# Substitutions in a nanobody designed against a DUF4926 protein

## The starting interface

The target is a DUF4926 domain-containing protein from Rhodocyclales, and the binder is a 118-residue nanobody. Every structure and every effect on binding described here comes from computation, not experiment.

Target sequence (possibly one domain of the protein): MKTLEVVATLCDYPEWHIGRSETGTVVEVLDGDHVLVEFAHRTGIAYATVPMPIGELIQLKDTPAAPSEWGDA

Starting nanobody: QVQLVESGGGLVQAGGSLRLSCAASGSTFSTLWMGWYRQAPGKQRDFLAVILDSGGTDYADSVKGRFTISRDNAKNTAYLQMNSLKVEDTAVYYCAAFDFGGRLRQYWGQGTQVTVSS

Here is the predicted structure of the unmutated complex.
Amino acid sequence: MKTLEVVATLCDYPEWHIGRSETGTVVEVLDGDHVLVEFAHRTGIAYATVPMPIGELIQLKDTPAAPSEWGDA
Amino acid sequence: QVQLVESGGGLVQAGGSLRLSCAASGSTFSTLWMGWYRQAPGKQRDFLAVILDSGGTDYADSVKGRFTISRDNAKNTAYLQMNSLKVEDTAVYYCAAFDFGGRLRQYWGQGTQVTVSS
Repeated sequence: MKTLEVVATLCDYPEWHIGRSETGTVVEVLDGDHVLVEFAHRTGIAYATVPMPIGELIQLKDTPAAPSEWGDA
Repeated sequence: QVQLVESGGGLVQAGGSLRLSCAASGSTFSTLWMGWYRQAPGKQRDFLAVILDSGGTDYADSVKGRFTISRDNAKNTAYLQMNSLKVEDTAVYYCAAFDFGGRLRQYWGQGTQVTVSS
């Protein structure tokens, strides 16, 4: 994952009032397995910025890529 | 099951410095990631800094160069050194802990008030 990528959560996070499939933006890559994700209201006001494991996120793209980009053999 | 207690807040003049402390108990501190957030009245809670269990750090752009997060695993304590304070830094400052041992778990302290006067 890279900065400015849009991601969605795979789990609920009640502590942040973030539900499953909530979308956020990667604002920093922290290490090989974690990123800092910013969640904002539709108005653009951020309500949470959370270090998250990459395994609890899915990357969203503007255009679906060929299957090989999704880790297909 | 992790308890966090912040201290070191208070009144300081603009341009001054404060060091906040966050004492942790109830879990293995050395495996936790520690963070600092702040919230001014009527505003959302803002991310400031995070320190990884490895000692790696990251900062919000608004505080880079002025604030430094650190940890002392022997004392189960994280710190936030705040320099060149501005009136807009006035807020309640919260310590956070992040446990990645399973699905992400998050813990919060009660907050400590920092007031920066002109």

Numbering runs sequentially along each chain and follows no antibody scheme.

The nanobody uses all three CDRs and part of its framework. Trp33 in CDR1 lies against target Leu30, Asp31, His34 and Pro51, while Leu52 and Asp58 in CDR2 flank target Leu30. In CDR3, Phe98 and Phe100 meet target Pro51, and Arg103, Leu104 and Gln106 follow the target loop from Cys11 to Trp16. Framework residues Tyr37 and Trp108 also touch that tryptophan. Each mutant is compared with the working design, meaning the best one so far.

## The Leu30 and Pro51 surface and its neighbors

Arginine in place of binder Trp33, together with histidine in place of Arg103, is predicted to weaken binding sharply. No reliable pose emerges. The mutant gives up an indole that spans the Leu30–Pro51 surface and an arginine that touches target Cys11, and the two effects cannot be separated.

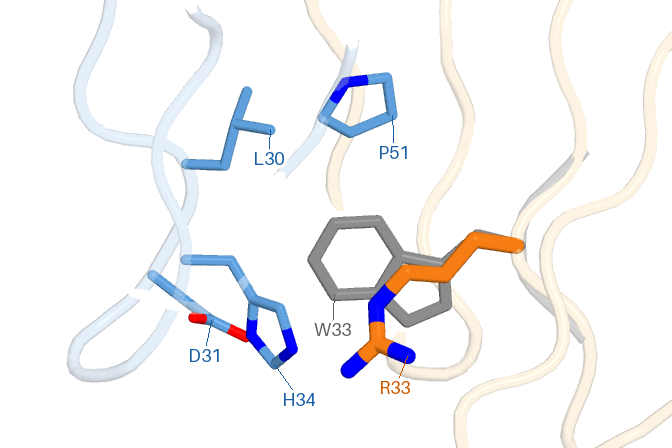
Arginine in place of Trp33, overlaid on the earlier pose near target Leu30, Asp31, His34 and Pro51, with the old side chain gray, the new one orange and target residues blue. Each close-up shows one of several predicted models, with close polar atoms joined by dashes; only those that persist from model to model count as bonds in the text.

Tyrosine in place of binder Leu52 is predicted to diminish binding greatly. Leucine rests on target Leu30 and Asp31, but the mutant cannot be placed with confidence, so it is unclear how the larger ring interferes.

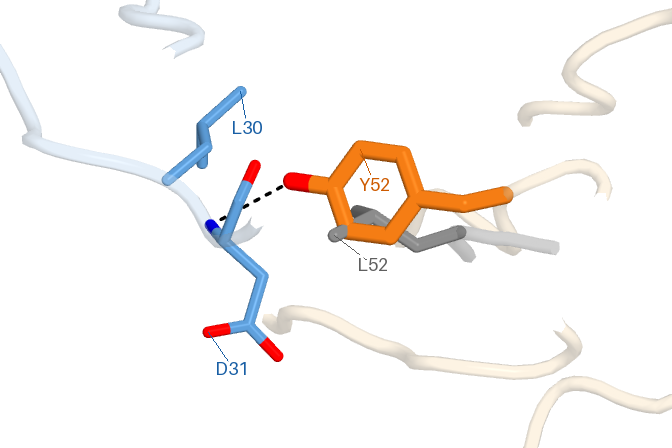
Tyrosine in place of Leu52, beside target Leu30 and Asp31.

Tyrosines in place of both Asp58 and Gln106 are predicted to boost binding, and this mutant becomes the working design. Tyr58 removes a negative charge close to target Glu28, keeps the packing on Glu28 and Leu30, and hydrogen-bonds to the Leu30 backbone. Tyr106 trades a hydrogen bond to target Trp16 for one to the Pro51 backbone and lies against Glu15, Trp16 and Val50. Less repulsion and broader packing may both contribute, despite a few lost CDR3 contacts.

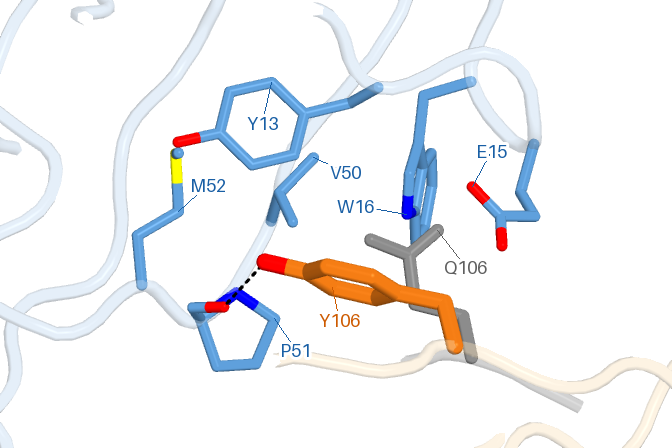
Tyrosine in place of Gln106, among target Glu15, Trp16, Val50 and Pro51.

With tyrosine in place of binder Phe100, binding is predicted to weaken. The ring still touches target His34 and Pro53, but it exchanges packing on Pro51 for a hydrogen bond to that residue's backbone, while Tyr106 loses its own bond there. The two tyrosines may compete for one partner.

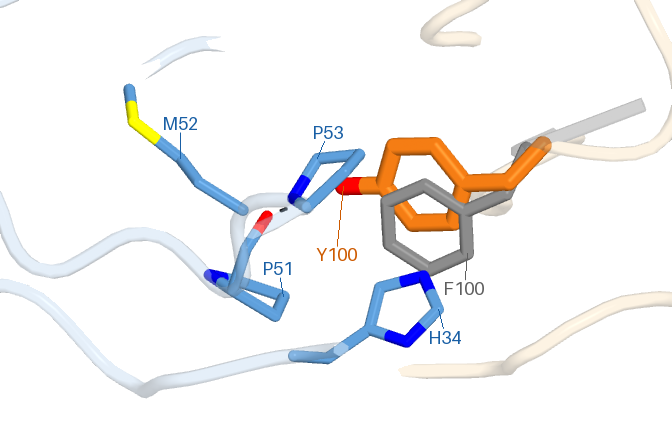
Tyrosine in place of Phe100, near target His34, Pro51 and Pro53.

Tyrosine in place of Leu52, now alongside Tyr58 and Tyr106, is predicted to strengthen binding and is carried forward. In this background leucine only grazes target Leu30 and Asp31, and the ring appears to fill the gap. Tyr58 also reaches target Leu36, although its backbone hydrogen bond and the contact of Trp33 with target Pro51 are among the losses. The same substitution can thus have opposite effects depending on the residues around it.

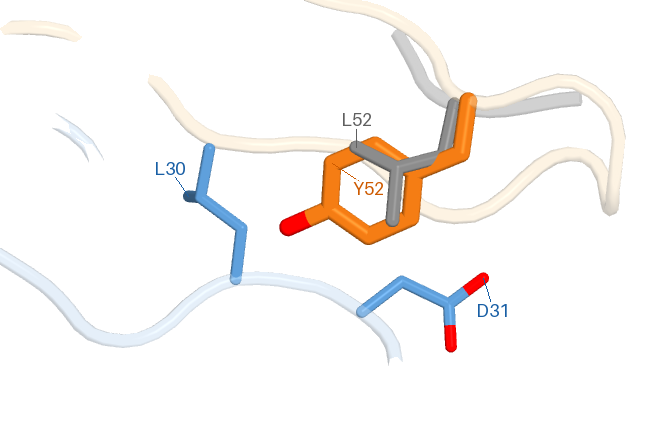
Tyrosine in place of Leu52 in the Tyr58 and Tyr106 background, beside target Leu30 and Asp31.

Combining tyrosine in place of Trp33 with asparagine in place of Tyr106 is predicted to diminish binding substantially. Tyr33 gains hydrogen bonds to target Asp31 and His34, but binder Tyr52 and Tyr58 each lose a packing contact. Asn106 stays on target Glu15 and Trp16 without reaching Val50 or Pro51. Either substitution could be responsible.

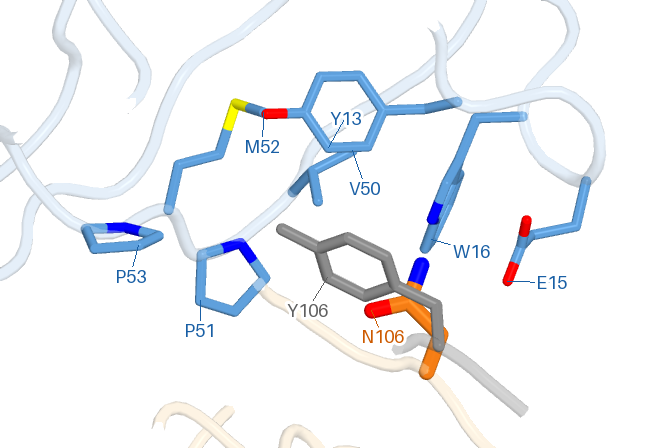
Asparagine in place of Tyr106, near target Glu15, Trp16, Val50 and Pro51.

Lysine in place of binder Tyr58 is predicted to weaken binding. It forms a salt bridge with target Glu28 and still touches Leu30, but leaves Leu36. Aromatic coverage of this patch seems to be worth more than a complementary charge.

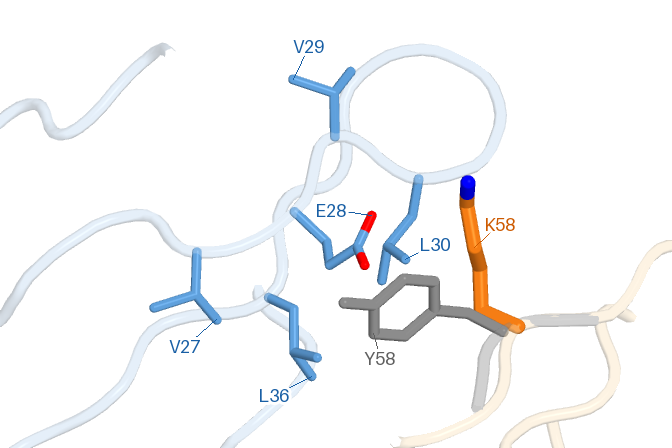
Lysine in place of Tyr58, near target Glu28, Leu30 and Leu36.

A mutant with phenylalanine in place of Tyr52 and leucine in place of Phe98 is predicted to diminish binding severely. It yields no dependable pose. Whether the cause is the missing hydroxyl near target Asp31, the missing ring on target Pro51, or both, remains open.

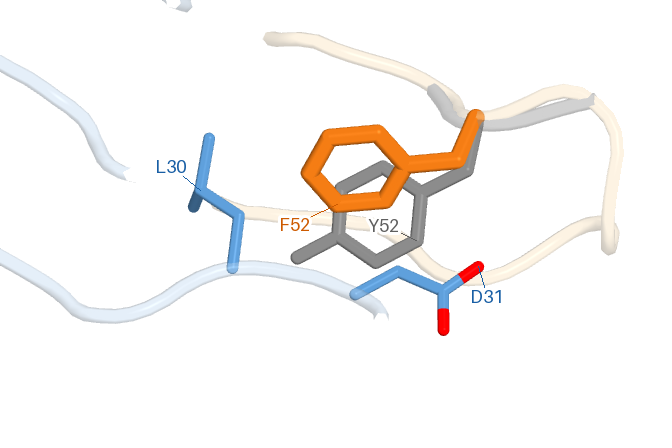
Phenylalanine in place of Tyr52, overlaid on the earlier pose beside target Leu30 and Asp31.

Tyrosine in place of the binder's Val50, in CDR2, is predicted to weaken binding markedly. Valine only brushes target Pro51, whereas tyrosine packs against Leu36 and Pro51 and hydrogen-bonds to the Thr49 backbone. These added contacts do not explain the result, though a bulky ring could strain the center of the interface.

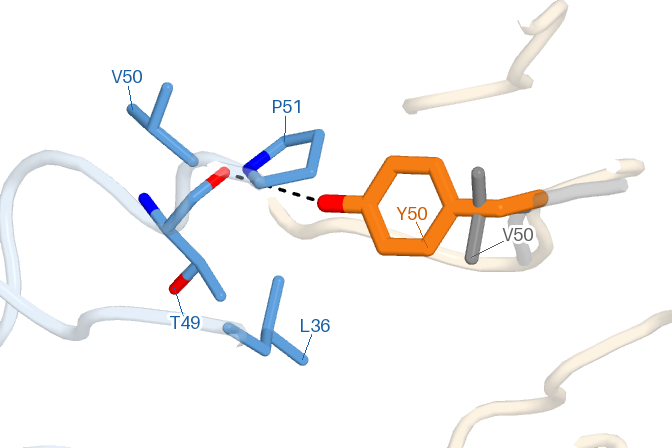
Tyrosine in place of binder Val50, near target Leu36, Thr49 and Pro51.

## The Glu15–Trp16 loop and the CDR1–CDR2 edge

Threonine in place of binder Tyr106 is predicted to boost binding, and it enters the working design. It gives up target Val50 and Pro51 but stays against Glu15 and Trp16, with a hydrogen bond to Trp16 and a backbone hydrogen bond to Glu15. Binder Phe98 now reaches target Trp16, and Trp33 regains Pro51. A compact polar residue may let the surrounding rings settle closer.

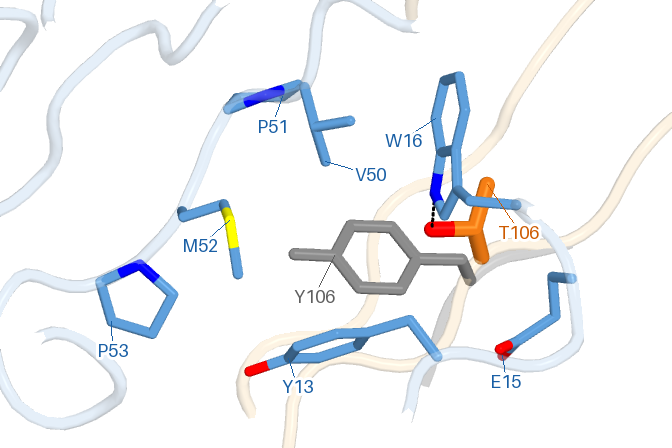
Threonine in place of Tyr106, near target Glu15, Trp16, Val50 and Pro51.

Serine in place of binder Trp33 is predicted to diminish binding greatly. The indole covers target Leu30, Asp31, His34 and Pro51, and serine keeps lasting contact with none of them, probably because it is too short. Binder Trp108 also loses a hydrogen bond to the target Glu15 backbone.

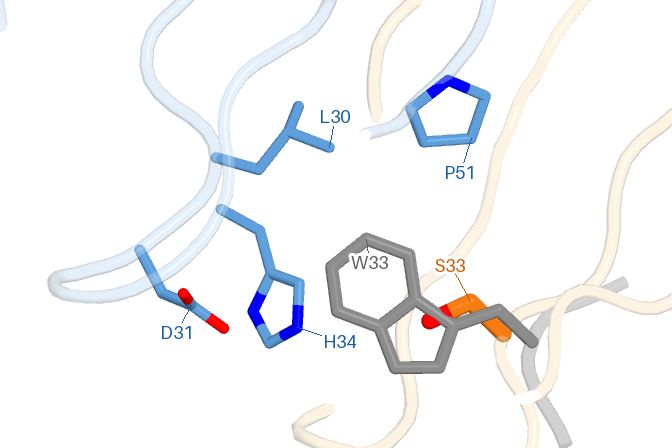
Serine in place of Trp33, facing target Leu30, Asp31, His34 and Pro51.

When leucine stands in place of Ser54 in CDR2, binding is predicted to weaken sharply. Neither residue holds a steady contact with the target. However, binder Tyr52 leaves target Leu30, and Leu104 and Trp108 lose hydrogen bonds, which suggests an indirect effect through loop shape or overall fit.

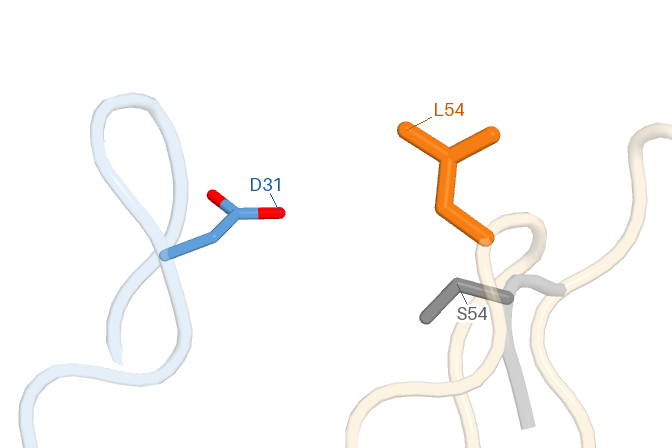
Leucine in place of Ser54, near target Asp31.

Asparagine in place of Arg105 in CDR3 is predicted to diminish binding severely. Arginine forms a salt bridge with target Glu15, and with the short, neutral amide no convincing pose is found.

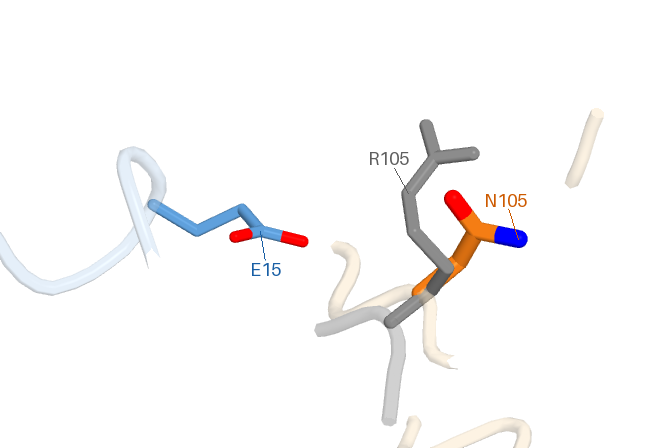
Asparagine in place of Arg105, overlaid on the earlier pose beside target Glu15.

Tyrosine in place of the same Arg105 is predicted to leave binding essentially unchanged, and the working design keeps arginine. The ring lies against target Glu15, while binder Arg103 gains a contact with target Glu56 and Phe98 loses Trp16. The salt bridge therefore seems dispensable if the side chain is large enough to reach the glutamate.

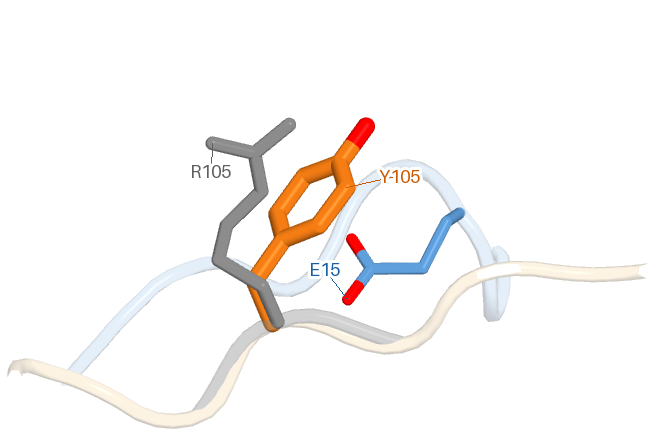
Tyrosine in place of Arg105, beside target Glu15.

Isoleucine in place of binder Leu104 is predicted to weaken binding substantially. It keeps target Tyr13 and adds packing on Pro53 and Glu56, but the backbone hydrogen bond to Glu56 disappears. Binder Thr106 loses target Glu15, and Arg103 loses Cys11. Branching close to the backbone may shift this stretch of CDR3.

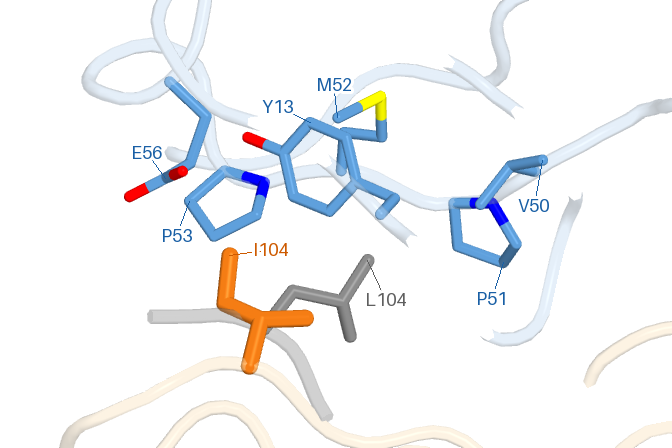
Isoleucine in place of Leu104, near target Tyr13, Pro53 and Glu56.

Isoleucine in place of Trp33, paired with tyrosine in place of Ser54, is predicted to diminish binding markedly. Ile33 makes only a glancing contact with target Pro51, Tyr54 finds no stable partner, and hydrogen bonds to target Glu15 and Glu56 are lost. Both positions respond poorly to substitution on their own, so both may contribute.

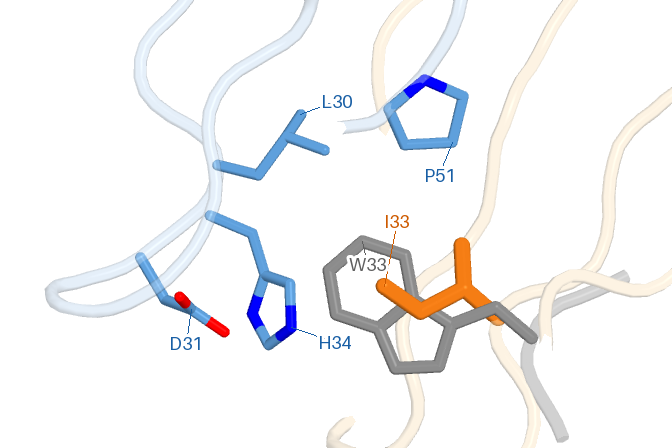
Isoleucine in place of Trp33, facing target Leu30, Asp31, His34 and Pro51.

## CDR3 around Trp16

Arginine in place of binder Phe98 is predicted to weaken binding greatly. Phenylalanine bridges target Trp16 and Pro51, and the mutant has no reliable pose. A charged group is probably ill suited to the space between these nonpolar rings.

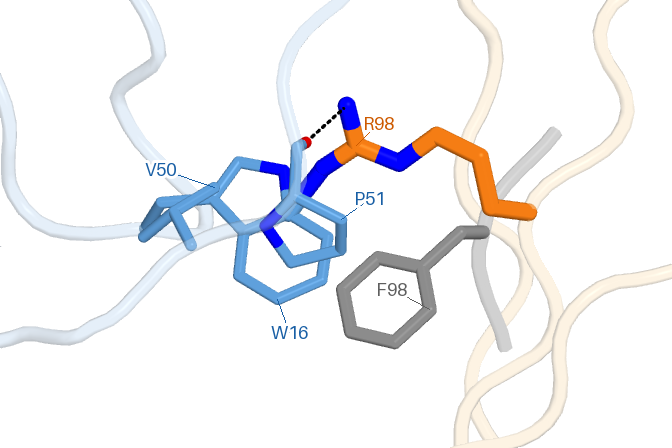
Arginine in place of Phe98, overlaid on the earlier pose near target Trp16, Val50 and Pro51.

With valine in place of Tyr58 and leucine in place of Thr106, binding is predicted to diminish sharply. Val58 touches target Glu28 and Leu30 but falls short of Leu36. Leu106 packs against target Glu15 and Trp16 without either hydrogen bond. The share of each substitution is unresolved.

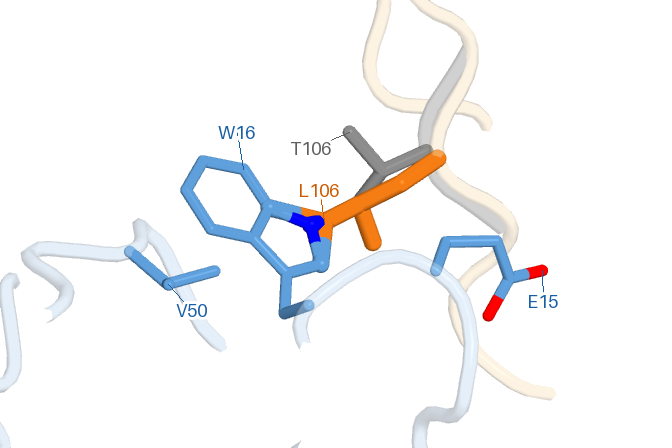
Leucine in place of Thr106, near target Glu15, Trp16 and Val50.

Glutamine in place of Thr106, which restores the starting residue, is predicted to weaken binding severely. Threonine is hydrogen-bonded to target Glu15 and Trp16, whereas this mutant cannot be positioned with confidence. Glutamine bonds to Trp16 in the starting design, so its fit appears to depend on the rest of the binder.

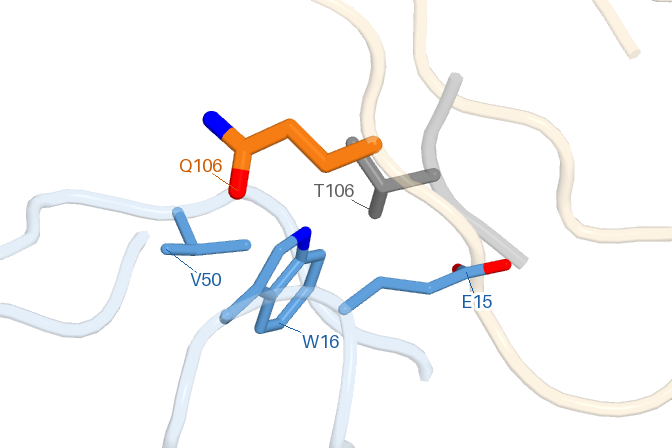
Glutamine in place of Thr106, near target Glu15, Trp16 and Val50.

## The resulting complex

The best design overall carries tyrosine in place of Leu52, tyrosine in place of Asp58 and threonine in place of Gln106. Together these are predicted to strengthen binding greatly over the start, and the interface is modelled with confidence.

Final nanobody: QVQLVESGGGLVQAGGSLRLSCAASGSTFSTLWMGWYRQAPGKQRDFLAVIYDSGGTYYADSVKGRFTISRDNAKNTAYLQMNSLKVEDTAVYYCAAFDFGGRLRTYWGQGTQVTVSS

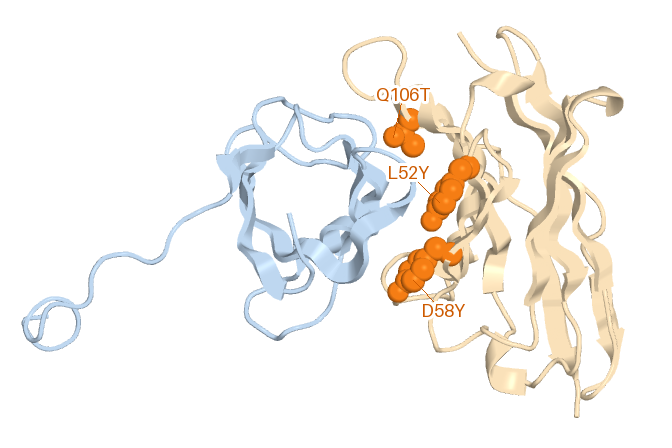
The whole final complex, with the target pale blue, the binder pale orange and the side chains that differ from the start as orange spheres.

## What the target wants from a binder

The predictions favor aromatic coverage of the target surface from Leu30 to Pro51. Binder Trp33 spans its center, Phe98 links Pro51 to Trp16, and Phe100 covers His34, Pro51 and Pro53. Tyr58 suits the Glu28, Leu30 and Leu36 patch better than lysine does. Tyr52 suits Leu30 and Asp31, but is favored only after the substitutions at 58 and 106. Framework residues Tyr37, Gln44, Phe47 and Trp108 add contacts, though none is varied here.

At the target's Tyr13–Trp16 loop, the predictions favor leucine at binder position 104, a large side chain such as arginine or tyrosine at 105, and a small, hydrogen-bonding threonine at 106. They disfavor shrinking Trp33, placing a charge at 98, adding a hydroxyl at 100, using isoleucine at 104, and adding bulk at binder positions 50 or 54. An extra hydrogen bond or salt bridge does not by itself bring stronger predicted binding, particularly when it displaces existing packing.